# Side-chain substitutions in a minibinder against a bacterial Hsp90 activator homologue

The target is a bacterial Activator of Hsp90 ATPase homologue 1/2-like C-terminal domain-containing protein.

Target sequence: MSEVSDGNSTVSGLEILSTRTFDAPRERVFLAWTDPVHLARWWGPKGFRNTFQEFELRSGGAWRFVMHGPDGVDYRNHSVFLEITEPERIVFDHMSGPHFRVIATFDEAGATVGNTKLTYRMVFETAAACAQVKTFALKANEESFDRLAAELKQMAAG

Starting minibinder: MEQLEKFKKAIEKLEDEEIKKELLSYREKLKYIVENKKPVAEAEKVLFEAFDYFMKADIKDFKIFDELGLEMHLLYKKYVVHPNQ

Predicted complex (target, then binder):
Amino acid sequence: MSEVSDGNSTVSGLEILSTRTFDAPRERVFLAWTDPVHLARWWGPKGFRNTFQEFELRSGGAWRFVMHGPDGVDYRNHSVFLEITEPERIVFDHMSGPHFRVIATFDEAGATVGNTKLTYRMVFETAAACAQVKTFALKANEESFDRLAAELKQMAAG
Amino acid sequence: MEQLEKFKKAIEKLEDEEIKKELLSYREKLKYIVENKKPVAEAEKVLFEAFDYFMKADIKDFKIFDELGLEMHLLYKKYVVHPNQ
């Protein structure tokens, strides 16, 4: 045993589990994940911005993009979508590093307000790969979820 | 050593001599580790360093980028994830 929880995240050797509840219905959260205009605005930690080169939202479709860091360094990324089940689940593989799988699930939360619980799982092939990514992912995921919350609020206002 | 040769061939398609030199250096380190039966952790460290460099390198040709990414992933699977296969 050794589950480590840091804020909304848990690490269990081969996966990093992050959760967040958003004040938006699943359909809006799912739209923020599947519309490339919205996704490009919120994806990544604070200070990063995105240029999408390819976004083929289908099983087997490519997601190629550049993350422009606040340090002026560009990070080229390639992922492949495996499953898109509206409005409840998106699965993709990160291909531009040691491979890991992301499983994002969107569950209804709260009885009186249409809230969504996002469960975001990063699944690795080795404990070493998981540990290396953990060194920055816990904070990065929280920052990305803050940006998602802000995007969801903007979508509701307009 | 078939996967190491495929990786070398992919690297040689690059036109940027500095990127080519750096990736070949990682390839040679990995080859030494494998040939001398060094611990798996050493191969893993070299591959993590190579991935970090690769992600930040300005490789503009996405076909070569994808090929290099695949070849490094296959090396990782062979020498780190399934080292006894």
């Amino acid at each position: 045993m050794s589950e480590v929880s840091d804020g909304n995240s848990t690490v269990s050797g081969l996966e990093i589990l992050s959760t967040r509840t958003f004040d938006a219905p699943r359909e809006r959260v799912f739209l923020a994940w599947t519309d490339p205009v919205h996704l490009a605005r919120w994806w990544g930690p604070k200070g990063f911005r995105n240029t999408f080169q390819e976004f083929e939202l289908r099983s087997g479709g490519a997601w190629r993009f550049v993350m422009h860091g606040p340090d002026g360094v560009d990070y080229r990324n390639h992922s492949v979508f495996l499953e898109i089940t509206e409005p409840e689940r998106i699965v993709f593989d990160h291909m531009s590093g040691p491979h890991f799988r992301v499983i994002a699930t969107f569950d209804e939360a709260g009885a009186t307000v249409g809230n969504t619980k996002l469960t975001y799982r990063m699944v690795f092939e080795t404990a070493a790969a998981c540990a290396q990514v953990k060194t920055f992912a816990l904070k990065a995921n929280e920052e990305s979820f803050d940006r998602l919350a802000a995007e969801l609020k903007q979508m509701a206002a307009g | 050593m078939e996967q190491l040769e495929k990786f070398k061939k992919a690297i040689e398609k690059l036109e940027d001599e500095e990127i080519k030199k750096e990736l070949l250096s990682y390839r040679e380190k990995l080859k030494y580790i494998v040939e001398n039966k060094k611990p798996v952790a050493e191969a893993e460290k070299v591959l993590f360093e190579a991935f970090d460099y690769f992600m930040k390198a300005d490789i503009k040709d996405f076909k070569i980028f994808d090929e290099l990414g695949l070849e490094m992933h296959l090396l990782y699977k062979k020498y780190v994830v399934h080292p006894n296969q």

All structures and binding changes here are computed predictions, unconfirmed by measurement.

1. Q: Does binding survive F48→P/K77→R intact? A: No, it is predicted to weaken sharply. In the starting design, our first template, F48 on helix 3 nestles among target P98, A128, A129 and Q132, while K77 on helix 4 forms a salt bridge with target E125. The variant has no reliable bound structure. Proline removes the aromatic ring and tends to break helices, though either substitution could contribute.

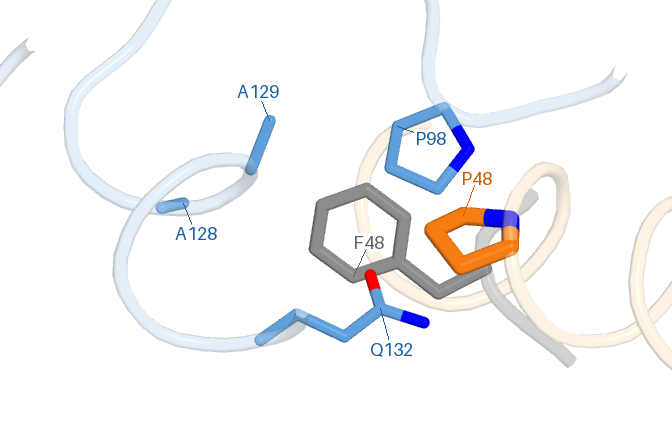
F48→P beside target P98, A128, A129 and Q132, with the old side chain gray, the new one orange and target residues blue. The close-ups each come from a single predicted structure, whose polar contacts are dashed; the text counts only contacts that most of the models share.

2. Q: Does the F48→Q variant hold on to the target more tightly? A: Seemingly not; its predicted grip loosens greatly, and its placement becomes uncertain. Glutamine suits helices, so the likely problem is losing a large nonpolar ring against the target's proline and alanines.

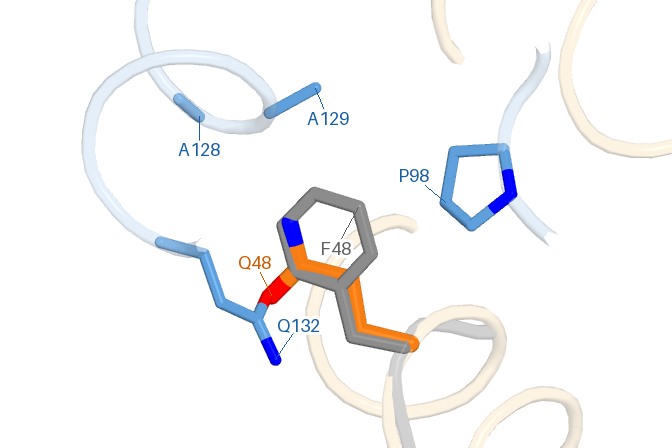
F48→Q overlaid on the template's pose, near target P98, A128, A129 and Q132.

3. Q: What's the binding verdict on K56→S? A: Indifferent: no real change is predicted. K56, at the end of helix 3, lies against target V73 and Y75. The shorter serine reaches only Y75, suggesting that the V73 contact matters little. The template keeps lysine.

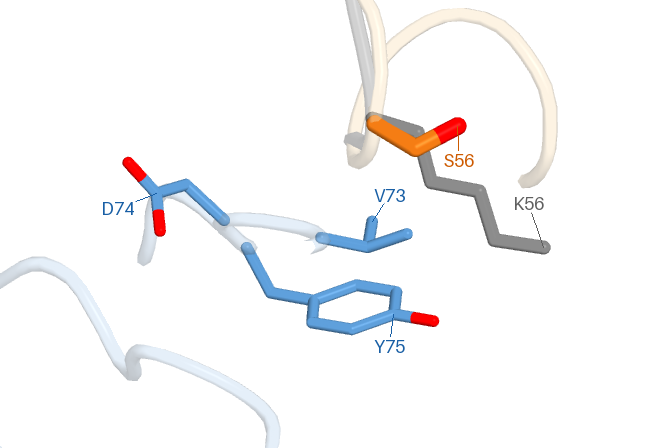
K56→S with target V73, D74 and Y75.

4. Q: Does binding survive F51→Q/V81→I intact? A: No, it is expected to weaken. F51 on helix 3 covers target G97 and P98, and V81 on helix 4 leans on target E125. The new contacts cannot be trusted. Trading a ring for a polar amide is the more drastic change, but this pair alone cannot assign blame.

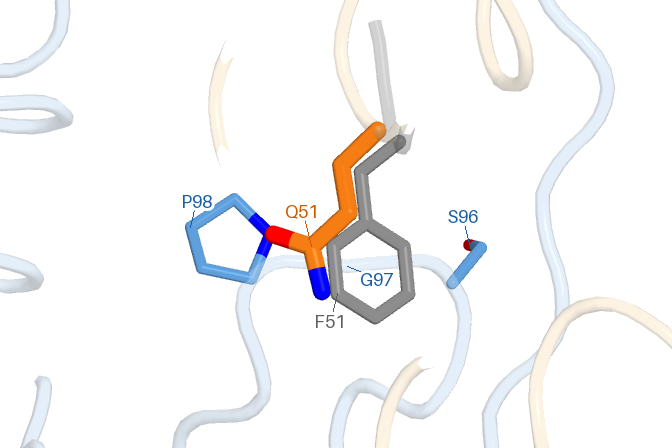
F51→Q beside target S96, G97 and P98.

5. Q: Does the Y76→Q variant hold on more tightly? A: Seemingly not; its modelled grip stays similar. Y76 on helix 4 touches target P98 and T126 and hydrogen-bonds to the latter. Glutamine bonds to the backbone of target H99 instead. Binder H73 loses its bond to H99, while binder F51 and F65 gain contact with target S96 and H78, respectively. These shifts may cancel out, and tyrosine stays.

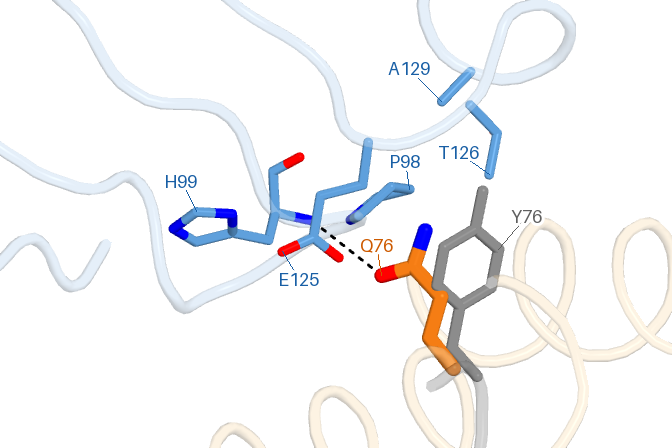
Y76→Q among target P98, H99, E125, T126 and A129.

6. Q: What's the binding verdict on F48→I/F51→H? A: Unfavorable: much weaker predicted binding, with no dependable pose. Both helix 3 phenylalanines normally meet target P98. Smaller, branched isoleucine and more polar histidine probably cover that surface poorly, though their effects are not separated here.

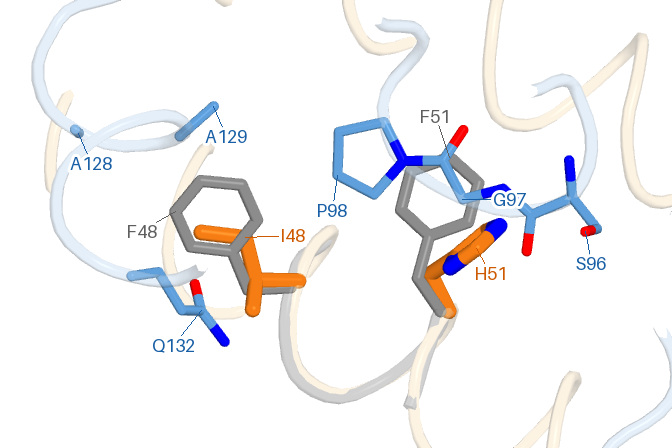
F48→I/F51→H overlaid on the template's pose, with target S96, G97, P98, A128, A129 and Q132.

7. Q: Does binding survive F51→H alone? A: No, computed binding falls steeply, and no convincing complex emerges even with binder F48 intact. A flat ring is apparently not enough: the target loop at G97 and P98 seems to prefer a hydrophobic one.

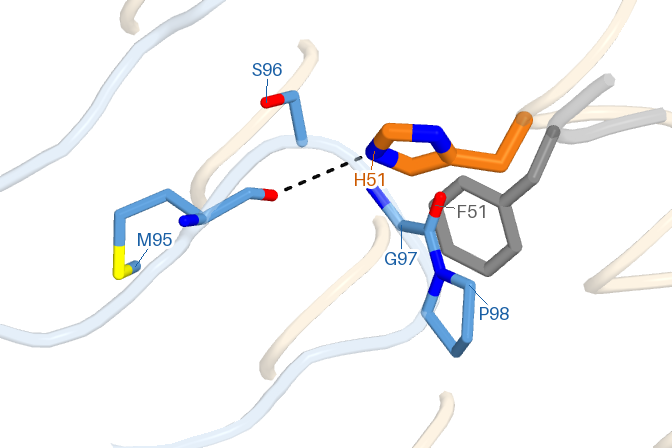
F51→H beside target M95, S96, G97 and P98.

8. Q: Does the F51→Q variant hold on more tightly? A: Seemingly not; its predicted grip loosens. Losing the ring over target G97 and P98 could thus account for variant 4 without V81→I. With the pose unresolved, contacts cannot explain why glutamine costs less than histidine.

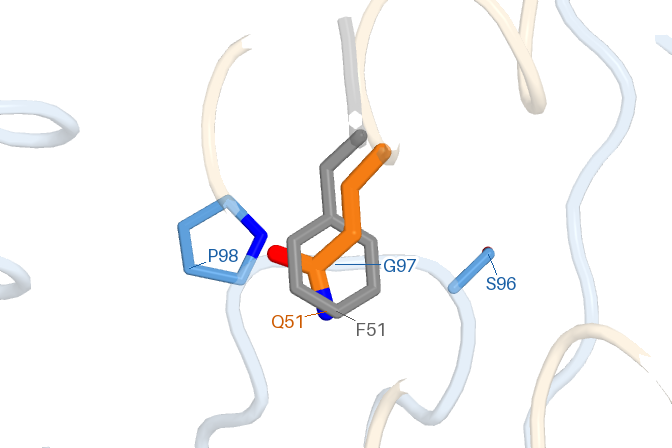
F51→Q with target S96, G97 and P98.

9. Q: What's the binding verdict on E44→T? A: Favorable: stronger predicted binding. E44 on helix 3 hydrogen-bonds to target T126, whereas threonine only grazes target A128. Meanwhile, binder V81 gains contact with T126. Removing a charge that is costly to shield from water may outweigh the lost bond. This variant becomes the template.

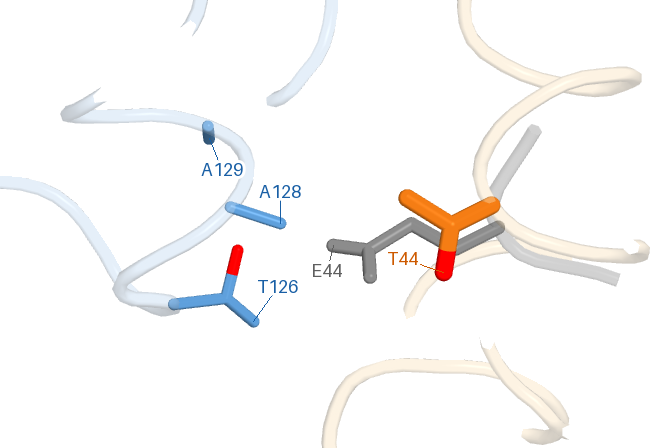
E44→T near target T126, A128 and A129.

10. Q: Does binding survive M55→N intact? A: No, it is predicted to weaken. M55 on helix 3 shares a backbone-to-backbone hydrogen bond with target R76. Asparagine keeps it and adds a bond to the backbone of target S96, but binder Y76 no longer rests against target T126. The extra bond may not repay the cost of placing a polar group where methionine sits.

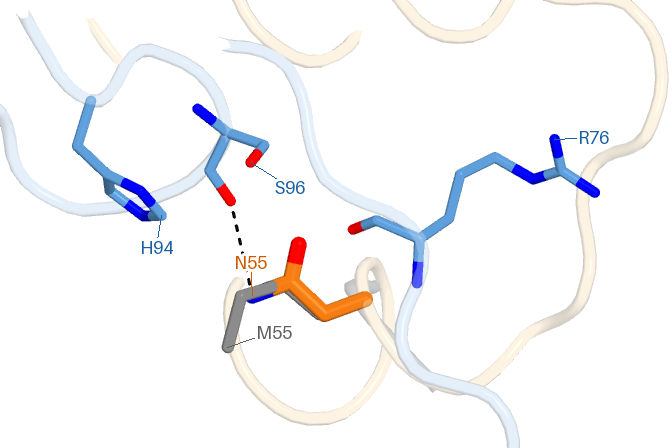
M55→N beside target R76, H94 and S96.

11. Q: Does the M55→I/K60→M variant hold on more tightly? A: Seemingly not; its computed grip is far looser, with no credible docking. In the template, M55 bonds to target R76, which K60 in the binder's loop only brushes. Branched isoleucine might disturb that backbone pairing, but the lysine replacement could also matter.

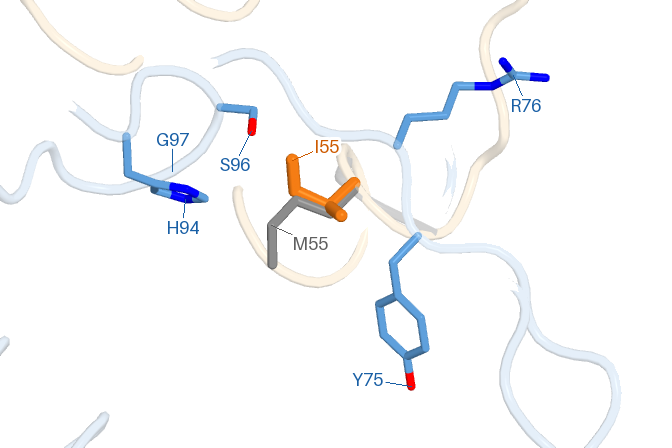
M55→I overlaid on the template's pose, with target Y75, R76, H94, S96 and G97.

12. Q: What's the binding verdict on F51→W/M55→N? A: Unfavorable: weaker modelled binding. Tryptophan still covers target G97 and P98, and asparagine again bonds to target R76 and S96, while binder Y76 loses its packing against P98. M55→N alone fares similarly, so the larger ring may be tolerated, but it offers no rescue.

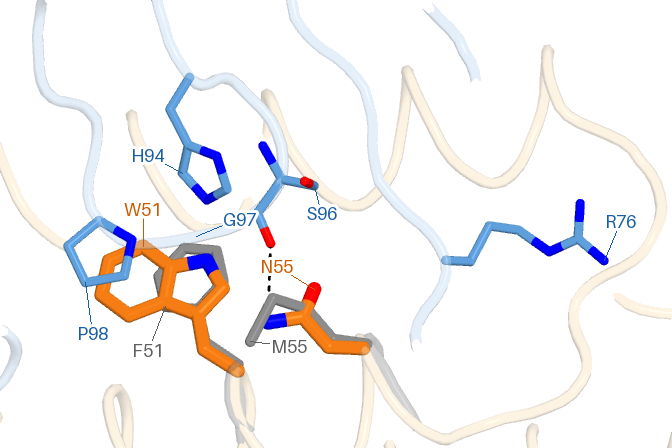
F51→W/M55→N with target R76, H94, S96, G97 and P98.

13. Q: Does binding survive M55→N/F62→E intact? A: No, it is expected to weaken severely, and the bound arrangement is uncertain. F62 on helix 4 normally lies against target Q53 and R64. The loss exceeds that from M55→N alone, suggesting that this site prefers a broad ring to a negative charge, despite the nearby arginine.

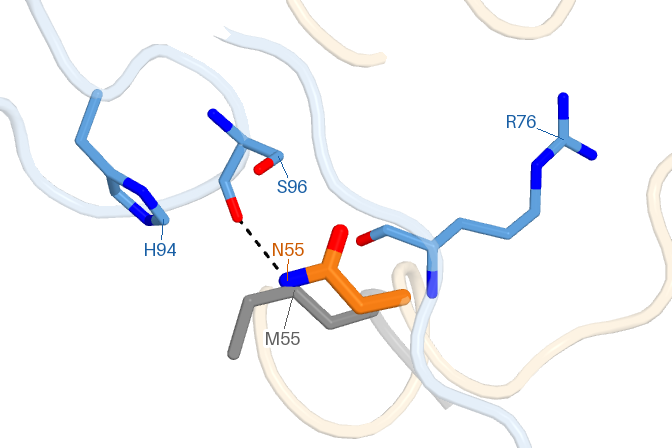
M55→N near target R76, H94 and S96.

14. Q: Does the T44→F variant hold on more tightly? A: Seemingly not; its predicted grip loosens. Where threonine skims target A128, phenylalanine settles onto both A128 and A129, but binder F48 loses those same contacts. The new ring appears to take over its neighbor's surface without adding much. The template keeps T44.

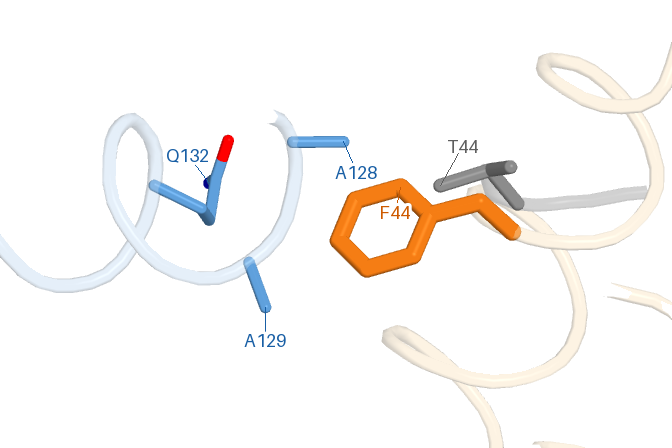
T44→F beside target A128, A129 and Q132.

15. Q: What's the binding verdict on T44→F/G69→M? A: Favorable: much stronger predicted binding. G69 on helix 4 has no lasting contact, whereas methionine reaches target H78, M95 and S96. Binder F44 again takes both target alanines from F48, and now meets target Q132 too. Binder F51 gains target S96, and backbone hydrogen bonding to target R76 shifts from binder I59 to K56 and A57. Since T44→F alone hurts, G69→M makes the difference here, probably by filling empty space, though it is untested without F44. Both substitutions enter the template.

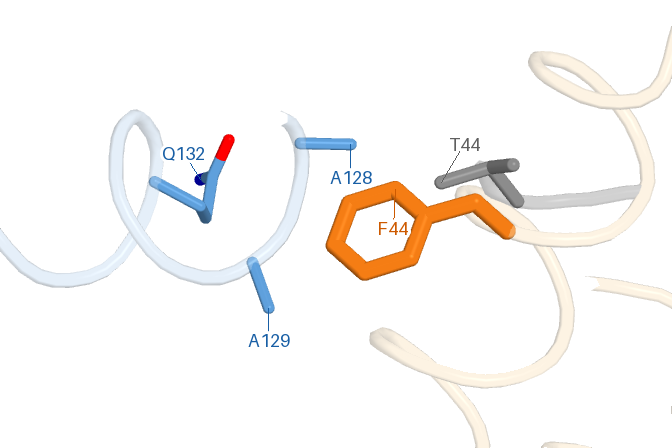
T44→F with target A128, A129 and Q132.

16. Q: Does binding survive F54→L/M55→G intact? A: No, modelled binding drops sharply. On helix 3, F54 lightly touches target S96 and M55 presses against it. Neither replacement does, and binder F51 loses S96 too. Glycine keeps the backbone pairing with target R76, but binder K56 and A57 lose their bonds to it. New contacts from binder I59, F62 and H73 do not compensate. Lost packing and glycine's flexibility are plausible causes, though neither substitution is isolated.

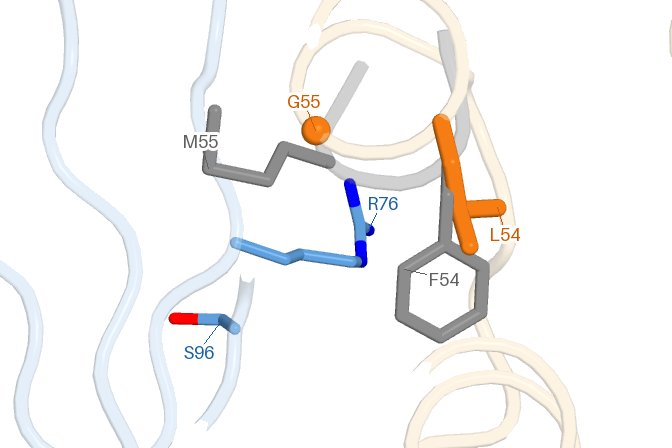
F54→L/M55→G beside target R76 and S96.

17. Q: Does the A57→R variant hold on more tightly? A: Seemingly not; its predicted grip loosens dramatically, leaving no trustworthy pose. A57, in the loop after helix 3, hydrogen-bonds through its backbone to target R76. A bulky positive side chain may repel that arginine or distort the loop.

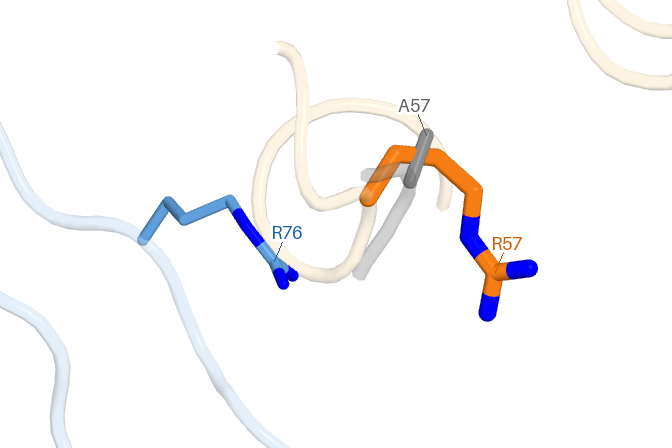
A57→R overlaid on the template's pose, near target R76.

18. Q: What's the binding verdict on M69→Q? A: Indifferent: no real change is computed. Glutamine preserves methionine's contacts with target H78, M95 and S96 and adds a hydrogen bond to H78, while binder F62 gains contact with target E54. Reach seems to matter more than hydrophobicity at this partly polar site. The template keeps methionine.

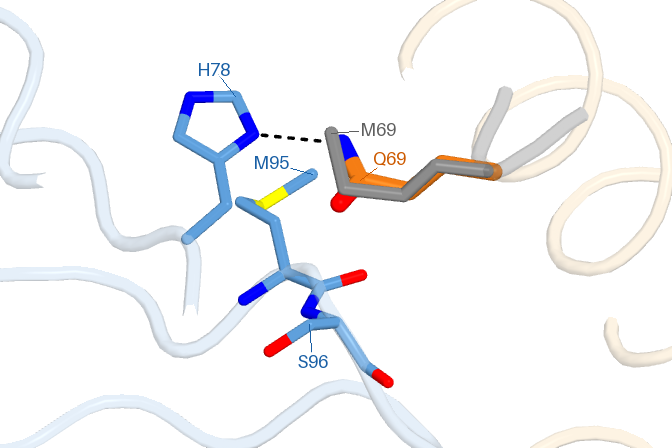
M69→Q among target H78, M95 and S96.

The best design overall is variant 15, which carries E44→F/G69→M relative to the start and is predicted to bind far better.

Final sequence: MEQLEKFKKAIEKLEDEEIKKELLSYREKLKYIVENKKPVAEAFKVLFEAFDYFMKADIKDFKIFDELMLEMHLLYKKYVVHPNQ

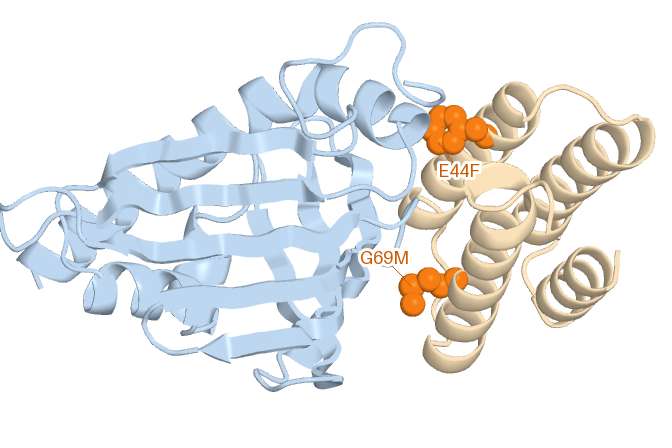
The final complex, with the target pale blue, the binder pale orange and the substituted side chains F44 and M69 as orange spheres.

What does this target want from a binder? The predictions favor hydrophobic rings at binder positions 48 and 51, around target P98, and probably at 62, against target Q53 and R64. They favor methionine at 55 beside target S96, and a long side chain at 69, methionine or glutamine, reaching target H78, M95 and S96. Position 44 depends on context: threonine beats both glutamate and phenylalanine when 69 is glycine, yet the best design pairs F44 with M69.

In the final model, target R76 is held by the backbone of binder residues 55 to 57 and a salt bridge from D58. Binder D66 and K77 pair with target R64 and E125, and binder H73 bonds to the backbone of target M95 and G97, although none of these side chains is tested alone. Binder positions 56 and 76 look more forgiving, accepting serine and glutamine, respectively.

The predictions argue against polar replacements for the interface rings, asparagine at 55 and arginine at 57. Proline at 48 and glycine at 55 also look risky, though each appears only alongside another substitution. Overall, covering unused target surface while preserving existing packing looks more valuable than adding a hydrogen bond.